A binder at this site on a bacterial HicB family protein has to cover nonpolar side chains on a helix and a neighbouring strand and loop, while working around the many carboxylates beside them. Burying hydrocarbon is generally favorable, whereas taking water away from a charge without supplying a partner is costly.

Target sequence: MTTMLEYKGYLGSVDFSDEDEVFHGRLEFIRDLVTYEGTDARSLKQAFHEAVDDYLALCAEQGRTPDEPLKGSFNVRPGPDLHRRAMLFARRRGLNLNTVVSDALREYLDQKDRVAH

Starting nanobody: QVQLVESGGGLVQAGDSLRLSCAASGRTHFTIIMGWFRQAPGKERERVASIRIDDGSTDYADSVKGRFTISRDNAKRTLYLQMNTLKPEDTAVYYCAARLINRIWYWGQGTQVTVSS

All structures and effects on binding here came from computation, so they are presumably sensible estimates but were never measured. Numbering runs sequentially along each chain and follows no antibody scheme. Each step was built on and compared with the reference, meaning the best design up to that point.

### Step 1: p.Asp54His

In CDR2, binder Asp54 rested against target Leu33 and made a backbone hydrogen bond to target Arg26. With histidine there, the predicted effect was negative. The variant could not be placed reliably on the target, which left the cause unclear.

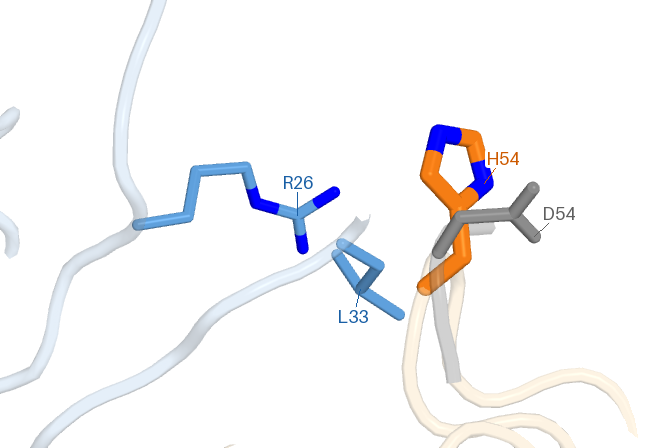
The change p.Asp54His near target Arg26 and Leu33, with the old side chain gray, the new one orange and target residues blue. The close-ups each come from a single predicted structure, whose polar contacts are dashed; the discussion ignores those that don't recur across predictions.

### Step 2: p.Phe30Trp

Phe30 in the binder's CDR1 sat among target Val34, Asp54, Tyr55 and Leu58. Tryptophan had a strongly negative predicted effect. No trustworthy binding mode emerged, possibly because the larger ring system did not fit between the target's helix and loop.

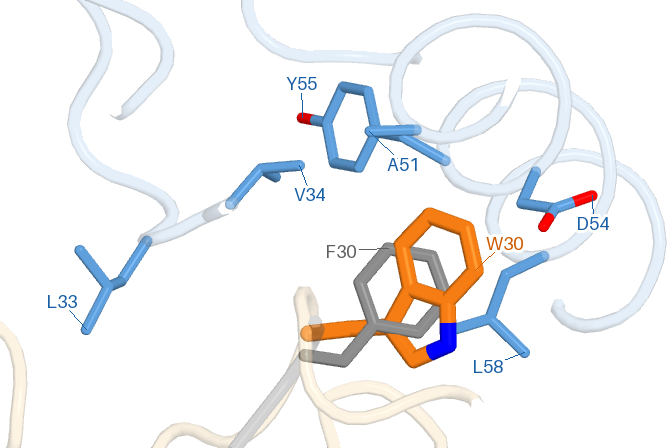
The change p.Phe30Trp among target Val34, Asp54, Tyr55 and Leu58.

### Step 3: p.His29Glu

Binder His29 paired backbone to backbone with target Thr35, lay against Thr35, Ala51 and Asp54, and hydrogen bonded to that aspartate. For glutamate, the predicted effect was strongly negative. The complex became uncertain, and repulsion from the acidic helix was a plausible cause.

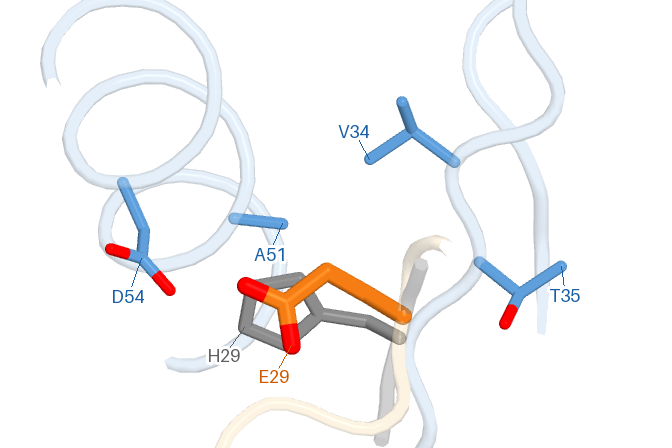
The change p.His29Glu laid onto the earlier design's pose, beside target Thr35, Ala51 and Asp54.

### Step 4: p.Phe30Ser

Serine replaced the binder ring that touched target Val34, Asp54, Tyr55 and Leu58. The predicted effect was negative, so the starting design remained the reference. No dependable pose was found, and a small polar side chain probably left the nonpolar patch poorly covered.

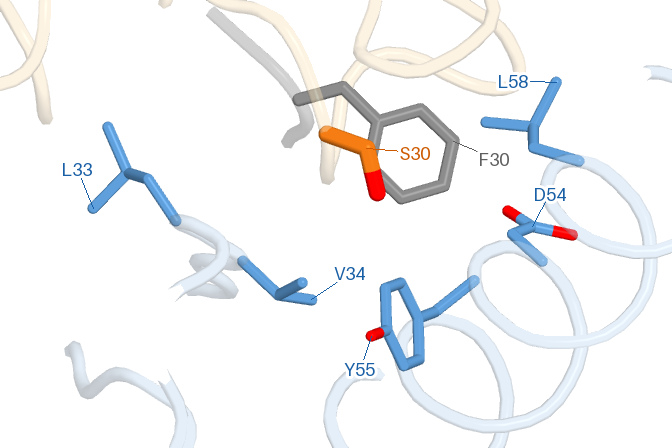
Target Val34, Tyr55 and Leu58 around p.Phe30Ser.

### Step 5: p.Phe30Leu

The same phenylalanine, lodged against target Val34, Asp54, Tyr55 and Leu58, became leucine. The predicted effect was strongly positive, and this design became the reference.

Leu30 kept those partners. Next to it, binder His29 stopped packing against target Asp54 and settled against Tyr36, Ala47 and Glu50. Leucine presumably supplied nonpolar surface in a better-fitting shape, letting CDR1 seat differently. A substitution can thus alter a neighbour's contacts while keeping its own.

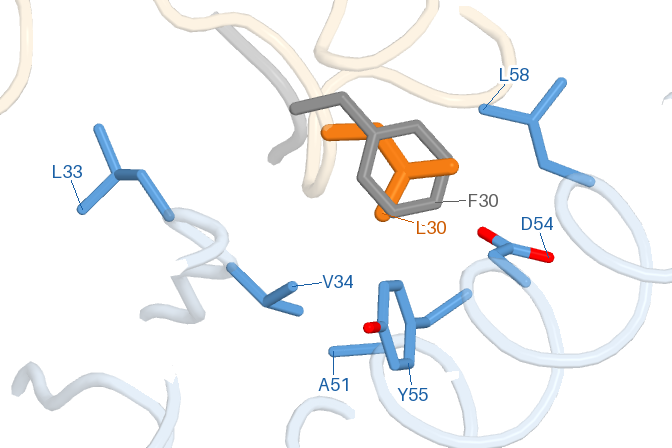
The change p.Phe30Leu among target Val34, Asp54, Tyr55 and Leu58.

### Step 6: p.Asp54His

With Leu30 in place, histidine again replaced binder Asp54, which still contacted target Arg26 and Leu33. Once more the predicted effect was negative. This time the pose could be read: the backbone hydrogen bond to Arg26 survived, but the Leu33 packing was gone, suggesting that the ring sat awkwardly there.

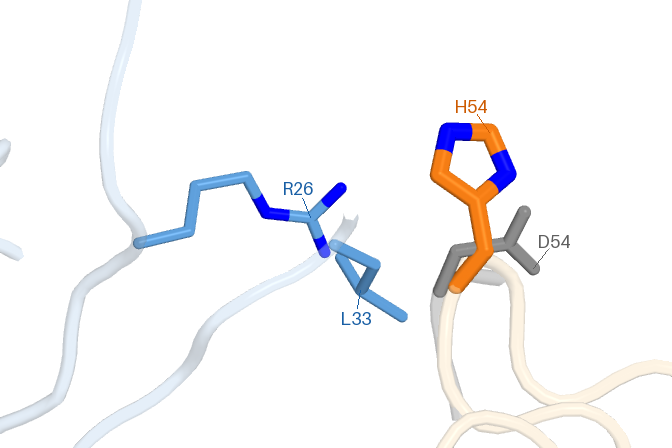
Target Arg26 and Leu33 beside p.Asp54His.

### Step 7: p.Ile101Phe

In the reference, CDR3 residue Ile101 lay against target Asp32, Tyr55 and Leu58 and made a backbone hydrogen bond to Arg64. Phenylalanine gave a strongly negative predicted effect.

The ring kept that packing and also reached target Cys59 and Arg64, but the hydrogen bond disappeared. Binder Asn102 lost contact with target Leu58 and gained a hydrogen bond to Gln62. The extra bulk may have displaced CDR3, at a cost the added packing could not repay.

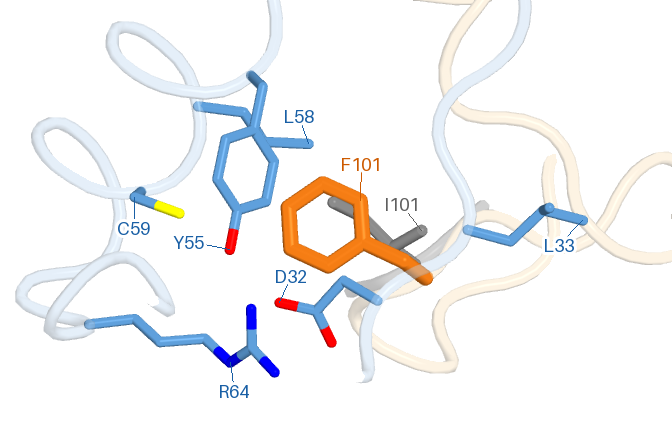
The change p.Ile101Phe with target Asp32, Tyr55, Leu58, Cys59 and Arg64.

### Step 8: p.Ile53Met

Binder Ile53, which leaned on target Leu33, became methionine. The predicted effect was neutral, and the change was not kept. Met53 only grazed target Arg26 and Leu33, while binder Asp73 no longer sat close to the like charge of target Asp20. Either these shifts offset each other or, perhaps, neither mattered much.

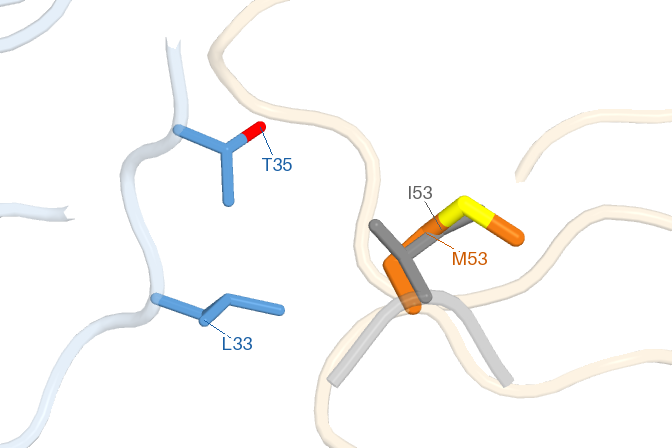
The change p.Ile53Met near target Leu33 and Thr35.

### Step 9: p.Ile53Thr/p.Ile101Leu

Binder Ile53 had touched target Leu33, and binder Ile101 had contacted target Asp32, Tyr55, Leu58 and Arg64. Together, the changes had a strongly negative predicted effect. Thr53 hardly reached Leu33, and Leu101 kept its packing but lost the backbone hydrogen bond to Arg64. That loss echoed step 7, although neither change could be blamed separately.

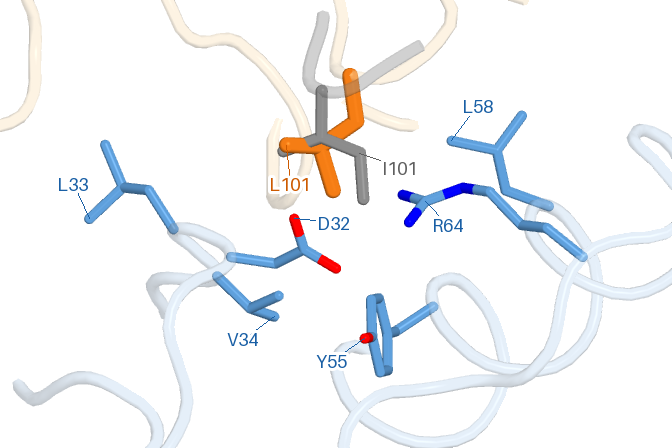
The change p.Ile101Leu with target Asp32, Tyr55, Leu58 and Arg64.

### Step 10: p.Asp54Ala

Alanine replaced binder Asp54, the partner of target Arg26 and Leu33. The predicted effect was essentially nil, and the reference stood. Ala54 retained both the backbone hydrogen bond and the packing. The carboxylate therefore seemed dispensable, and histidine's problem was more likely its size or shape.

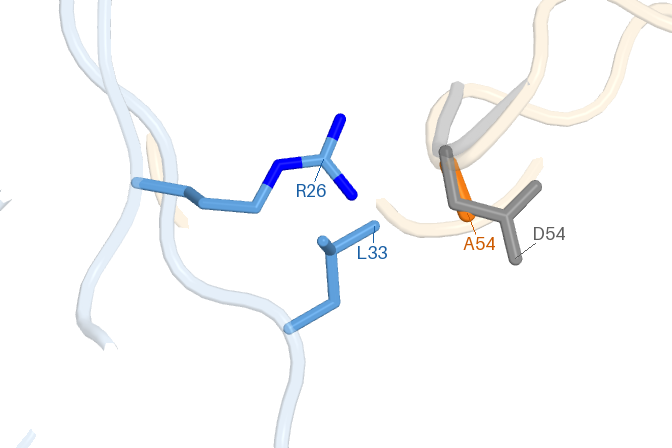
The change p.Asp54Ala beside target Arg26 and Leu33.

### Step 11: p.His29Arg/p.Ile53Phe

Binder His29 hydrogen bonded to the backbone of target Thr35 and lay against Tyr36, Ala47, Glu50 and Ala51, while binder Ile53 touched target Leu33. The pair came out neutral in predicted effect and was not carried forward.

Arg29 preserved the backbone pairing and formed a salt bridge with target Glu50, and binder Arg27 picked up target Leu58. Phe53 merely brushed target Arg26 and Leu33. Both changes may have been tolerated, or a gain at one may have masked a loss at the other.

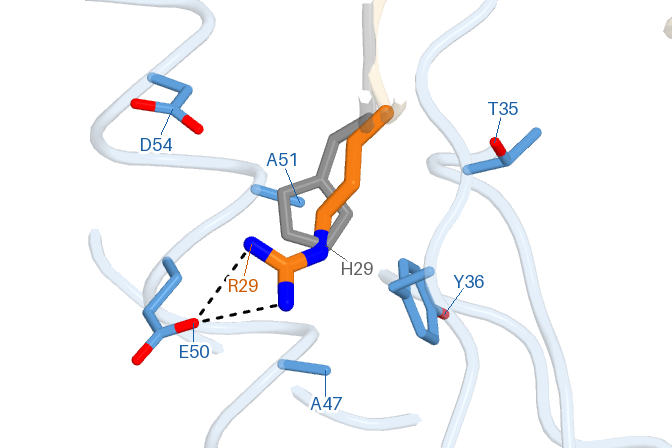
The change p.His29Arg with target Thr35, Tyr36, Ala47, Glu50 and Ala51.

### Step 12: p.Leu30Thr

Threonine took the place of binder Leu30, which spanned target Val34, Asp54, Tyr55 and Leu58. Here the predicted effect was negative. Thr30 reached only Tyr55 and Leu58, and binder Ile101 lost its backbone hydrogen bond to target Arg64. The shorter, more polar side chain probably underfilled the space.

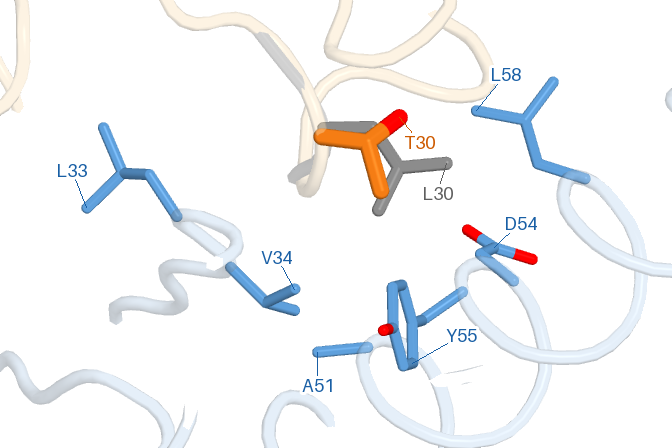
Target Val34, Asp54, Tyr55 and Leu58 around p.Leu30Thr.

### Step 13: p.Arg27Lys

Binder Arg27 lay along target Asp54 and formed a salt bridge with Glu61. Lysine had no appreciable predicted effect, so arginine stayed. Lys27 kept the packing without the bridge, and binder Gln1 came against target Leu58. That particular ion pair apparently was not essential.

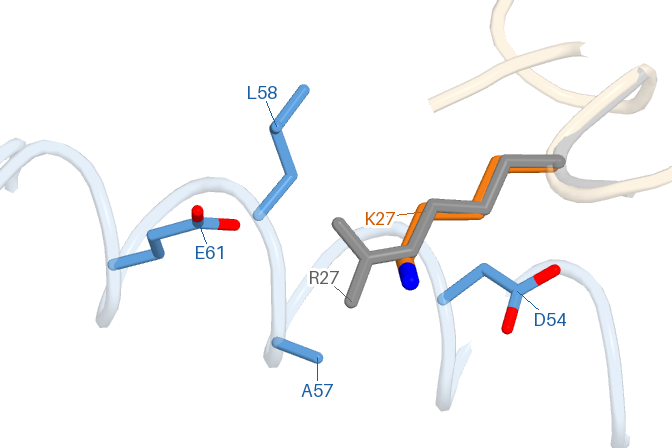
The change p.Arg27Lys near target Asp54, Leu58 and Glu61.

### Step 14: p.Arg27Lys/p.Leu30Glu

This step altered binder Arg27, next to target Asp54 and Glu61, along with binder Leu30, which touched target Val34, Asp54, Tyr55 and Leu58. The predicted effect was strongly negative, and no convincing complex was obtained. Since lysine alone had been neutral, Glu30 was the likely cause, putting a charge into a nonpolar patch beside a target carboxylate.

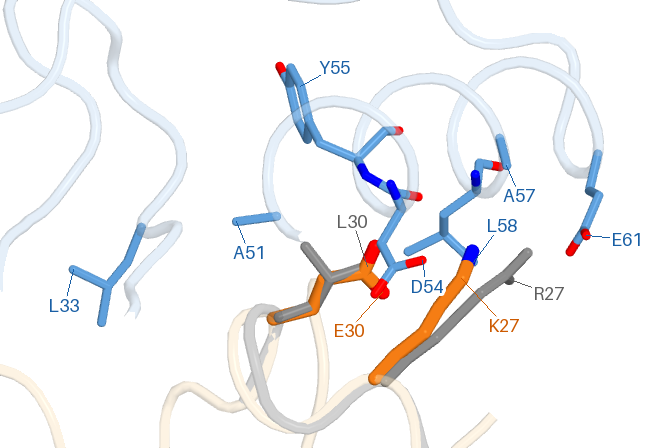
The changes p.Arg27Lys/p.Leu30Glu laid onto the earlier design's pose, with target Asp54, Tyr55, Leu58 and Glu61.

### Step 15: p.Leu30Asn/p.Ile104Gln

Binder Leu30 covered the patch around target Val34, Tyr55 and Leu58, whereas Ile104 in CDR3 only skimmed target Gln62. Changing both to amides had a strongly negative predicted effect. The binder's placement became unreliable. Earlier polar replacements cast suspicion on Asn30, but Gln104 was never tested alone.

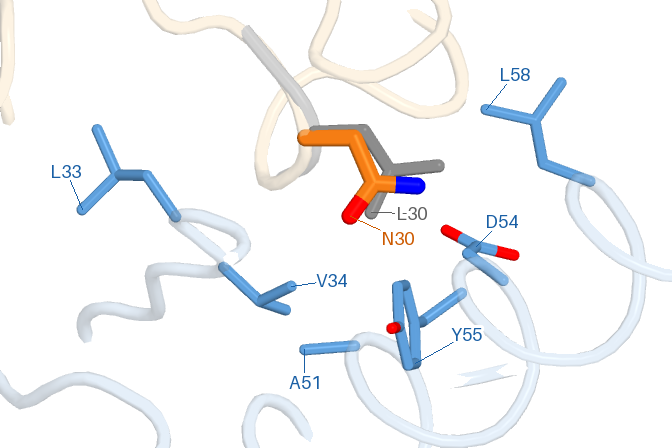
The change p.Leu30Asn laid onto the earlier design's pose, among target Val34, Tyr55 and Leu58.

### Step 16: p.Gly56Arg/p.Asn102Asp

Gly56 in CDR2 had no consistent target partner, and Asn102 in CDR3 rested on target Leu58 and Gln62. The predicted effect was positive, and both changes entered the reference.

Arg56 formed salt bridges with target Glu19 and Asp20. Asp102 stayed against Gln62 and hydrogen bonded to it, giving up Leu58. Engaging the acidic loop offered an appealing explanation, but either change, or both, could have produced the gain.

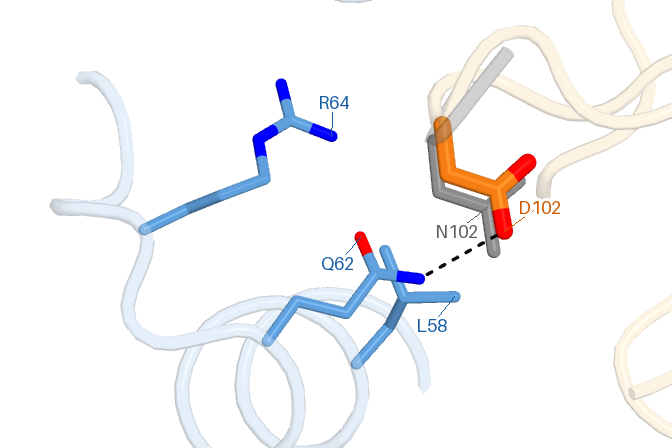
The change p.Asn102Asp near target Leu58, Gln62 and Arg64.

### Step 17: p.Leu30Tyr/p.Asp102Glu

Binder Leu30 still touched target Val34, Asp54, Tyr55 and Leu58, and binder Asp102 held target Gln62. When both were enlarged, the predicted effect was strongly negative, and the reference was retained. No well-defined pose remained. Crowding by tyrosine would fit the other aromatic residues at position 30, though the longer acid may also have contributed.

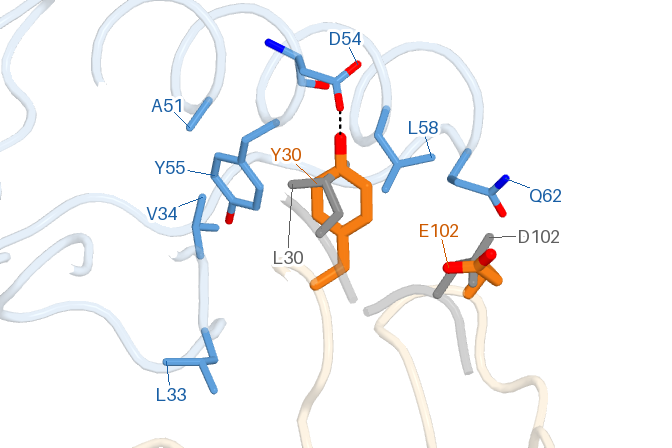
The changes p.Leu30Tyr/p.Asp102Glu with target Val34, Tyr55, Leu58 and Gln62.

### The resulting design

The best design overall carried p.Phe30Leu/p.Gly56Arg/p.Asn102Asp. Its interface was modelled with confidence, and the predicted effect relative to the start was strongly positive.

Final sequence: QVQLVESGGGLVQAGDSLRLSCAASGRTHLTIIMGWFRQAPGKERERVASIRIDDRSTDYADSVKGRFTISRDNAKRTLYLQMNTLKPEDTAVYYCAARLIDRIWYWGQGTQVTVSS

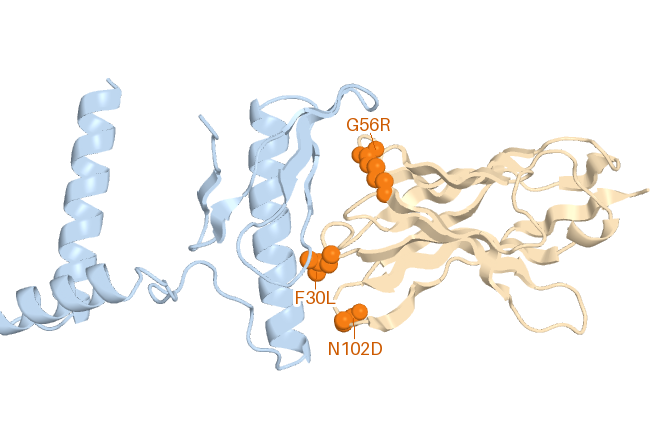
The whole final complex, with the target pale blue, the binder pale orange and the side chains of p.Phe30Leu/p.Gly56Arg/p.Asn102Asp as orange spheres.

For this target, the predictions favored medium-sized aliphatic side chains against its Tyr55 and Leu58: leucine at binder position 30, and isoleucine at 101 with its backbone hydrogen bond to target Arg64 intact. Binder position 29 paired with the target strand at Thr35, using histidine or possibly arginine. Around that core, the favored design combined Arg56 facing target Glu19 and Asp20 with Asp102 facing target Gln62. There was some latitude elsewhere in the binder, with lysine accepted at 27, methionine at 53 and alanine at 54.

The predictions argued against aromatic, small polar or acidic residues at binder position 30, glutamate at 29, histidine at 54 and phenylalanine at 101. They favored filling the nonpolar patch without crowding it, and keeping charged groups at its rim, next to suitable partners.